# Tuning a nanobody against CMRF35-like molecule 2

The target is CMRF35-like molecule 2 from the fish genus Carassius, possibly just one domain of it. The starting nanobody sits on a site formed by strands and loops from both ends of this chain.

Target sequence: MPPVIGREGDSVQIQCPYDEKHSTGMCLRSGTCLSKEVKYLCKGKCFTEDAQIIIQSDKGNVKNPKISVKDDTELSLFTVTMTELRAEDAGKYWCAVKDVFNLHIELMIIRKDDSSF

Starting nanobody: QVQLQESGGGLVQAGGSLRLSCTVSGRVSSNSALGWFRQAAGKGREFVAAMLVAEGDTYHTDSVKGRFTISKDSAKNTMYLQMNSLKPEDTAVYYCAHMKAYTLSGNTDGNYNWGQGTQVTVSS

A model of the two together, with the target as the first chain:
Amino acid sequence: MPPVIGREGDSVQIQCPYDEKHSTGMCLRSGTCLSKEVKYLCKGKCFTEDAQIIIQSDKGNVKNPKISVKDDTELSLFTVTMTELRAEDAGKYWCAVKDVFNLHIELMIIRKDDSSF
Amino acid sequence: QVQLQESGGGLVQAGGSLRLSCTVSGRVSSNSALGWFRQAAGKGREFVAAMLVAEGDTYHTDSVKGRFTISKDSAKNTMYLQMNSLKPEDTAVYYCAHMKAYTLSGNTDGNYNWGQGTQVTVSS
């Protein structure tokens, strides 16, 4: 994935494409479909000891008003919006669908305090 | 618009080293980064390393961390990728890129500007 470059105080969108087989839950041959697969954004590789879940597609905006999510299952695209960026938000992020799919994204933050401006 | 030209690609034995150069011309904003991507045959383009233009902070993908080093020579308007301990898996076309900061108001397609690429081939 290309890195995402944000400026401190501004916003970014992290766009996580996934395989369309993960857009909805499993559909049985009888025509019955299960619920949508849950998508995650993690700081650190998802589902490891060091990972912090930033947001989930089914739990949207519960804990952090600076972070929101949209899961477009028609486009197979999971989008996380992060606002009021801080330098500490820089780092390695992963988009994941359960244990099955992990996509690495580098978030880079340009700091405001720049006397060379 | 920024112009980017890569050089320094070639054939190298596994375990060897190679230094890529990217000559940058045109206006480069302090709200941007310069970096390296690679594309192996039949695969998508993947991020390798980048450097913030103003701050100089560097970022590397995990698979090259400790082996690849991004640097710049501001006097020559040139960015480098030093590649050490090369593996056959590093075989790809390497692209220099200029990356602007994201904005919510607009089209993100214009955020990246690419060079033409240079082939790196690592033989086993």
């Amino acid at each position: 994935m290309p890195p995402v470059i944000g400026r401190e105080g501004d916003s970014v969108q992290i766009q996580c494409p996934y395989d369309e087989k993960h857009s909805t839950g499993m559909c049985l041959r009888s025509g019955t479909c299960l619920s949508k697969e849950v998508k995650y954004l993690c700081k650190g590789k998802c589902f490891t000891e060091d990972a912090q879940i930033i947001i989930q597609s089914d739990k949207g905006n519960v804990k952090n008003p600076k972070i929101s999510v949209k899961d477009d299952t028609e486009l197979s695209l999971f989008t996380v919006t992060m606002t009021e960026l801080r330098a500490e938000d820089a780092g390695k992020y992963w988009c994941a669908v359960k244990d099955v799919f992990n996509l690495h994204i580098e978030l880079m933050i340009i700091r405001k305090d720049d006397s060379s401006f | 618009q920024v112009q980017l030209q890569e050089s320094g690609g070639g054939l190298v034995q596994a375990g060897g080293s190679l230094r890529l150069s990217c000559t940058v011309s045109g206006r480069v904003s302090s709200n941007s980064a310069l970096g390296w991507f690679r594309q192996a045959a039949g695969k998508g383009r993947e991020f390798v390393a980048a450097m913030l233009v103003a701050e100089g902070d560097t970022y590397h993908t995990d698979s090259v961390k400790g082996r690849f080093t991004i640097s710049k020579d501001s006097a020559k308007n040139t960015m480098y990728l030093q590649m050490n301990s090369l593996k056959p898996e590093d075989t790809a076309v390497y692209y220099c890129a200029h990356m602007k900061a994201y904005t919510l108001s607009g089209n993100t397609d214009g955020n990246y500007n690419w060079g033409q690429g240079t082939q790196v081939t690592v033989s086993s």

Every structure and outcome here is a prediction, with no measured affinity behind it. Numbering is sequential along each chain. All mutations are in the nanobody, and each candidate is compared with its parent, the best design so far.

## 1. What do Ala33 to Trp, Glu55 to Asp and Tyr102 to Arg do?

The candidate ranks about the same, so the parent stays. The pose shifts, and CDR1's large Trp33 reaches the target's Ile5, Met108, Ile109 and Ile110, while CDR2's Asp55 forms a salt bridge with its Arg111. In CDR3, Arg102 gives up tyrosine's contacts with target residues Ser11 to Gln13. Gains and losses may cancel.

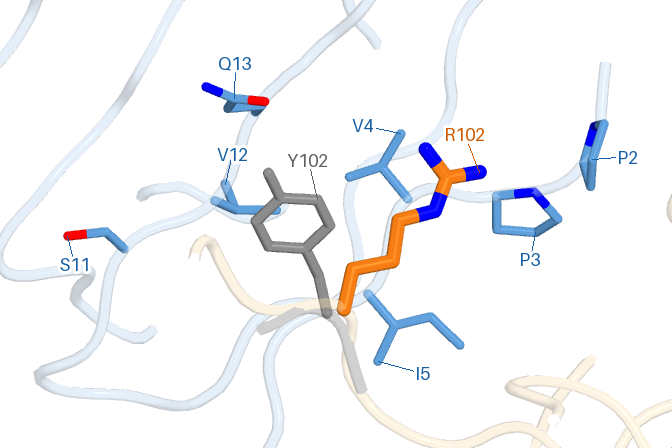
Tyr102 to Arg near target Ile5 and Ser11 to Gln13, with the old side chain gray, the new orange and target residues blue. Only one of the repeated predictions is pictured each time, with dashes for its possible hydrogen bonds; the discussion ignores those that don't recur across predictions.

## 2. What about Ala33 to Leu and Asp57 to Glu?

This pair ranks far worse, with no reliable pose. In the parent, Ala33 grazes the target's Ile5 and CDR2's Asp57 pairs with its Arg111. Both side chains grow, but the larger Trp fits at 33, so size alone is a poor explanation.

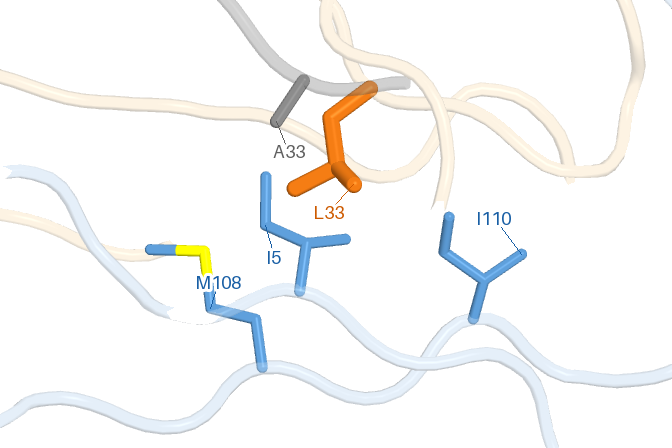
Ala33 to Leu, with target Ile5, Met108 and Ile110.

## 3. How do Asp57 to Ile, Ala101 to Leu and Tyr102 to Ser fare?

Computed binding goes down, and the pose is uncertain. Ile57 cannot keep the salt bridge to target Arg111. In CDR3, Leu101 adds bulk near the target's Ile5, and Ser102 removes an aromatic ring. Their effects cannot be separated.

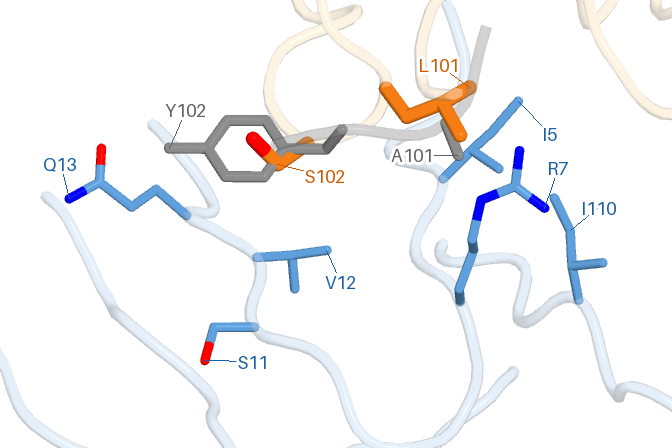
Tyr102 to Ser and Ala101 to Leu, with target Ile5, Arg7 and Gln13.

## 4. What follows from Glu55 to Asn and Leu104 to Gln?

The candidate ranks better and becomes the parent. Residue 55 trades the target's Ile110 and Arg111 for a hydrogen bond to its Asp114, an acid that plausibly prefers a neutral neighbor. CDR3's Gln104 only brushes target Ser11, which leucine packs against. Either mutation could be responsible.

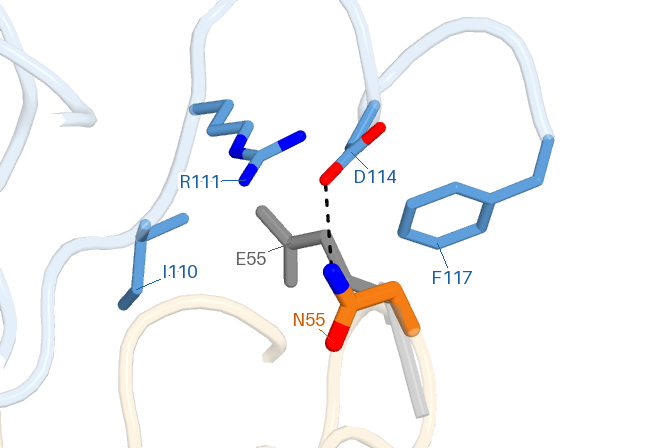
Glu55 to Asn, with target Ile110, Arg111 and Asp114.

## 5. Where do Ser32 to Leu and Tyr102 to Ser lead?

Computed binding goes up, and both carry forward. The pose shifts, bringing CDR1's Leu32, along with Val24 and Leu34, against the target's Phe117, a natural partner for greasy side chains. Ser102 drops tyrosine's contacts with target Ser11 to Gln13 but keeps the backbone hydrogen bond to Ile5, so the ring appears dispensable here.

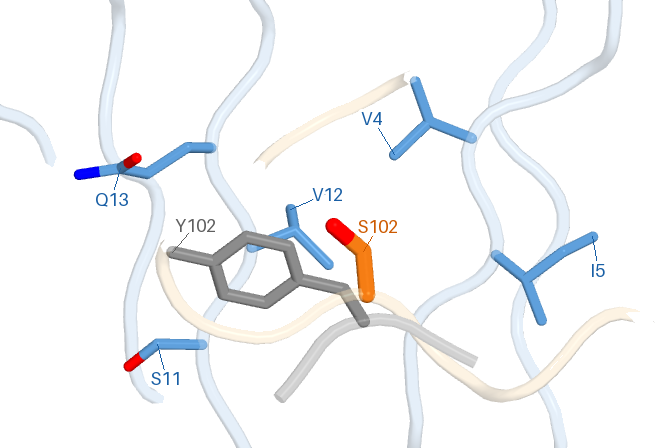
Tyr102 to Ser, with target Ile5 and Ser11 to Gln13.

## 6. What comes of Ser30 to Val and Leu52 to Phe?

Predicted binding falls sharply, and no trustworthy pose emerges. CDR2's Leu52 lies against the target's Met108 and Ile110, where a rigid ring may not fit. CDR1's Ser30 only skims target Ser116, though its replacement could also contribute.

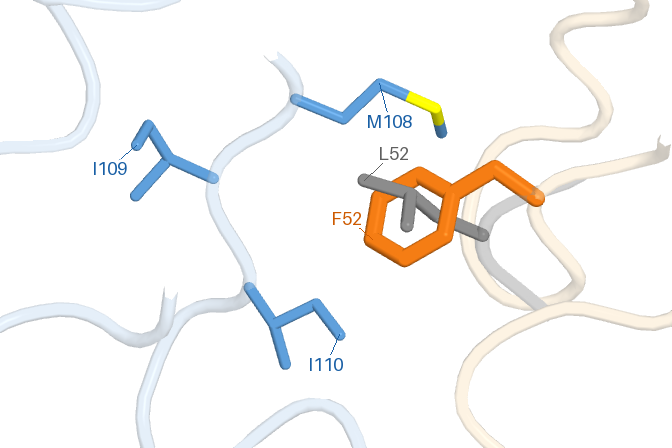
Leu52 to Phe, with target Met108, Ile109 and Ile110.

## 7. And Leu52 to Pro, Asn55 to Asp and Ser105 to Arg?

The result ranks far worse. Pro52 keeps the target's Met108 but loses Ile110, and CDR1 sheds contacts with target Ile5, Ile110 and Phe117. Asp55 finds no steady partner, and CDR3's Arg105 hardly reaches target Gln13. Lost hydrophobic packing is a likely cause.

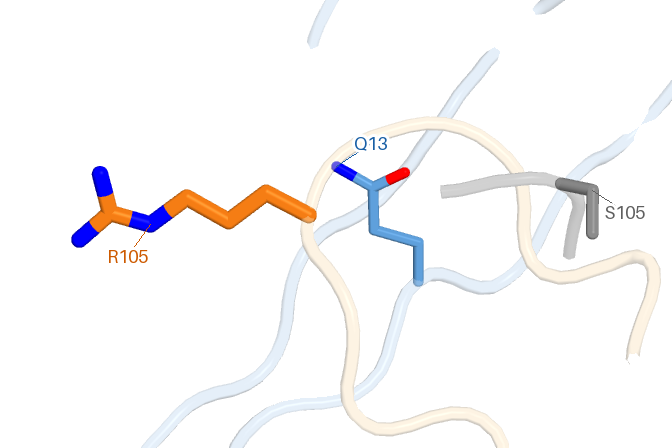
Ser105 to Arg near target Gln13, with the old binder laid onto the new pose.

## 8. Do Lys100 to Arg and Gln104 to Thr matter?

The ranking holds about level, and neither CDR3 mutation is kept. Residue 100 stays positive and only grazes the target's Ile5. Thr104 still hydrogen-bonds to target Gln13, now through its own backbone, so little changes.

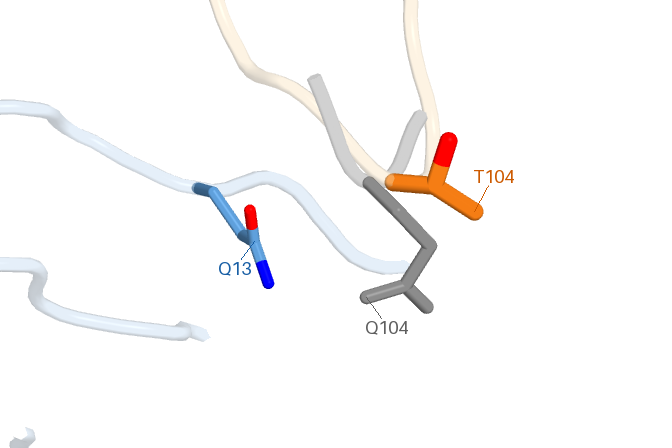
Gln104 to Thr, with target Gln13.

## 9. What if Lys100 to Arg comes with Ser105 to Asp?

Computed binding goes down steeply. Since the previous candidate tolerates Arg100, suspicion falls on Asp105, which brushes the target's Ser11 instead of Gln13 and Gln15. Leu32 also loses target Phe117, although Ser102 gains a hydrogen bond to target Ser11. These contacts don't readily explain so large a drop.

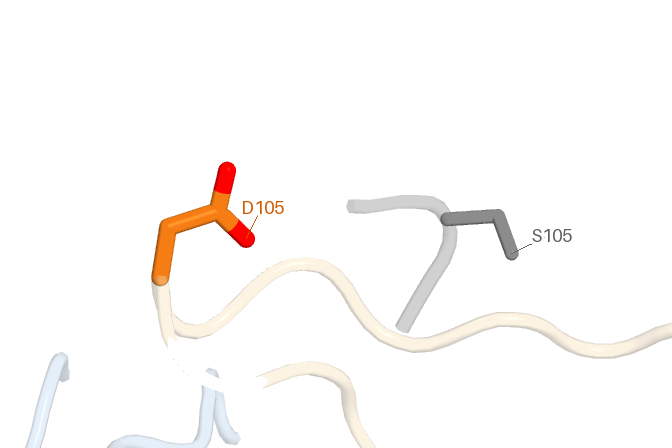
Ser105 to Asp, with the old binder laid onto the new pose and no target residue close enough to draw.

## 10. How do Ala101 to Tyr, Ser102 to Met and Asn107 to Leu play out?

This CDR3 trio ranks far worse. Tyr101 swaps the target's Ile5 and Arg7 for Gly6 and Asp10. Met102 packs against target Pro2, Val4 and Ile5 but loses the backbone hydrogen bond, while residue 107 remains without a steady partner. Added bulk may drive the accompanying pose shift, which takes Val24 and Leu32 off target Phe117.

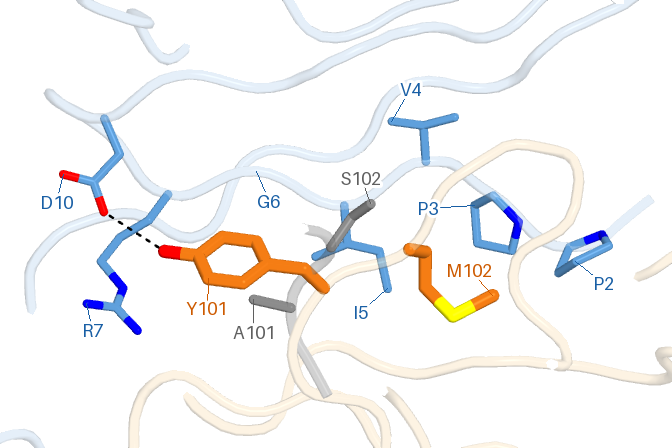
Ser102 to Met and Ala101 to Tyr near target Ile5, Arg7 and Asp10, with the old binder laid onto the new pose.

## 11. What happens with Asn31 to Ile, Leu52 to Ile and Lys100 to Pro?

Predicted binding goes up, making this the parent. CDR1 rearranges: Ile31 leaves the target's Ile110 to Leu32, and Val28 takes over Leu32's contact with Phe117. The backbones of Val28 and Ile31 hydrogen-bond to target Ser116. Ile52 preserves leucine's contacts, and Pro100, without a steady partner, may stiffen CDR3. No single mutation can claim the gain.

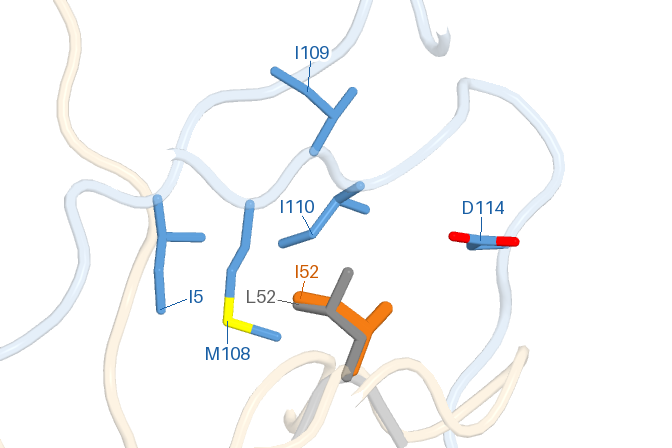
Leu52 to Ile, with target Met108 and Ile110.

## 12. What is the effect of Thr58 to Val and Ser105 to Asn?

Computed binding stays about the same, and the parent stands. CDR2's residue 58 remains at the edge of the target's Met108. Asn105 adds packing and a hydrogen bond at target Gln15, perhaps offset by Tyr59 losing its bond to target His104.

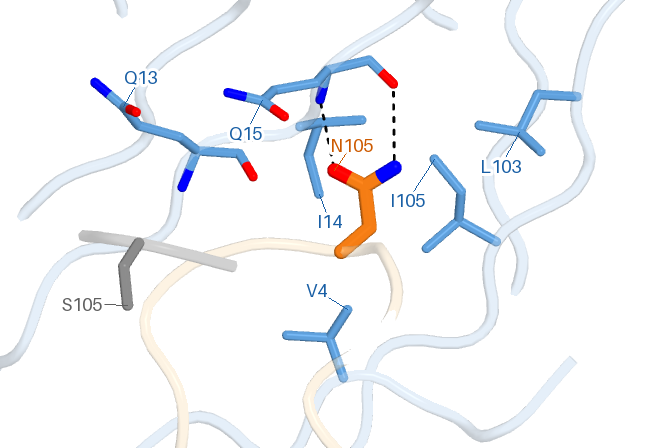
Ser105 to Asn near target Gln15 and Ile105, with the old binder laid onto the new pose.

## 13. How does CDR2 take Ile52 to Val, Ala54 to Ser and Asn55 to Glu?

The candidate ranks worse. Val52 retains the target's Met108 and Ile110, and Ser54 hydrogen-bonds to its Asp114. Glu55 forms a salt bridge with target Arg111 but sits near Asp114's like charge. That repulsion may outweigh the new bonds, as may Ile31 and Val53 losing target Ser116.

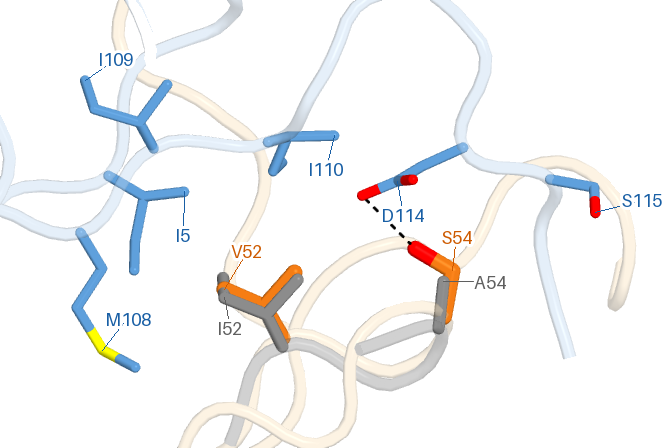
Ile52 to Val and Ala54 to Ser, with target Met108, Ile110 and Asp114.

## 14. What do Val28 to Ile, Leu32 to Gly and Thr103 to Asp bring?

The ranking is essentially unchanged, so none is kept. Ile28 loosens its hold on the target's Ser116 and Phe117, Gly32 gives up leucine's packing, and CDR3's Asp103 stays peripheral. Possibly in compensation, Ile31 and Ser74 engage target Phe117 and Asp57 regains target Arg111.

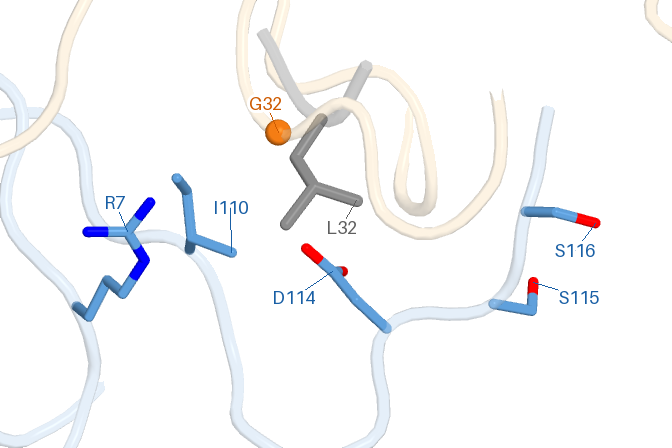
Leu32 to Gly, with target Ile110, Ser115 and Ser116.

## 15. What about Leu34 to Ile, Asp57 to Gly and Gly106 to Ala?

Computed binding goes down. CDR1's Ile34 still meets the target's Phe117, residue 57 still skims its Met108, and CDR3's Ala106 gains a backbone hydrogen bond to its Gln13. Val53 loses target Ser116, but so does the previous candidate, leaving the decline unexplained.

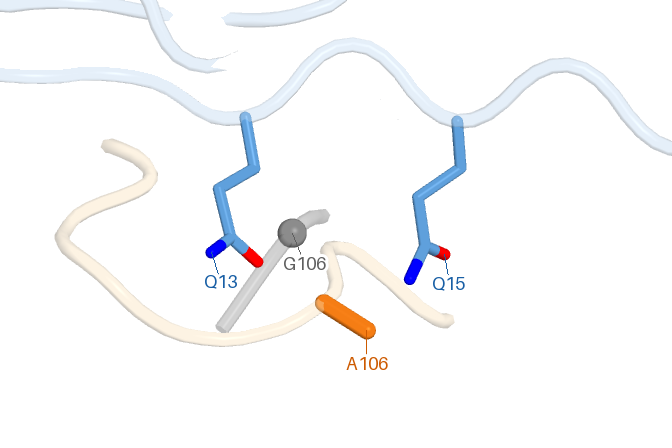
Gly106 to Ala, with target Gln13 and Gln15.

## What this target wants

Candidate 11 is the overall best, ranking far better than the start with a confidently predicted interface. It combines Asn31 to Ile, Ser32 to Leu, Leu52 to Ile, Glu55 to Asn, Lys100 to Pro, Tyr102 to Ser and Leu104 to Gln.

Final nanobody: QVQLQESGGGLVQAGGSLRLSCTVSGRVSSILALGWFRQAAGKGREFVAAMIVANGDTYHTDSVKGRFTISKDSAKNTMYLQMNSLKPEDTAVYYCAHMPASTQSGNTDGNYNWGQGTQVTVSS

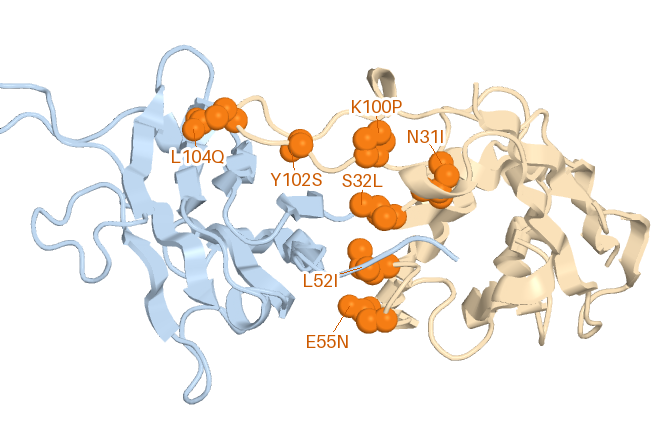
The final complex, target pale blue and binder pale orange, with side chains that differ from the start as orange spheres.

The predictions favor hydrophobic cover on three patches. The binder's Phe37, Phe47, Tyr59 and Met99 cover the target's N-terminal residues. Leu or Ile at binder position 52 spans the target's Met108 and Ile110. The binder's Val24, Val28, Leu34 and Val53 surround target Phe117, while CDR1's backbone bonds to Ser116.

Elsewhere in the binder, they favor a small Ala101, a residue 102 that keeps its backbone bond to target Ile5, and neutral polar side chains at 55 and 104. With the caveat that mutations always come in groups, they argue against Phe or Pro at 52, bulk at 101, charge at 105 and replacing Asp57.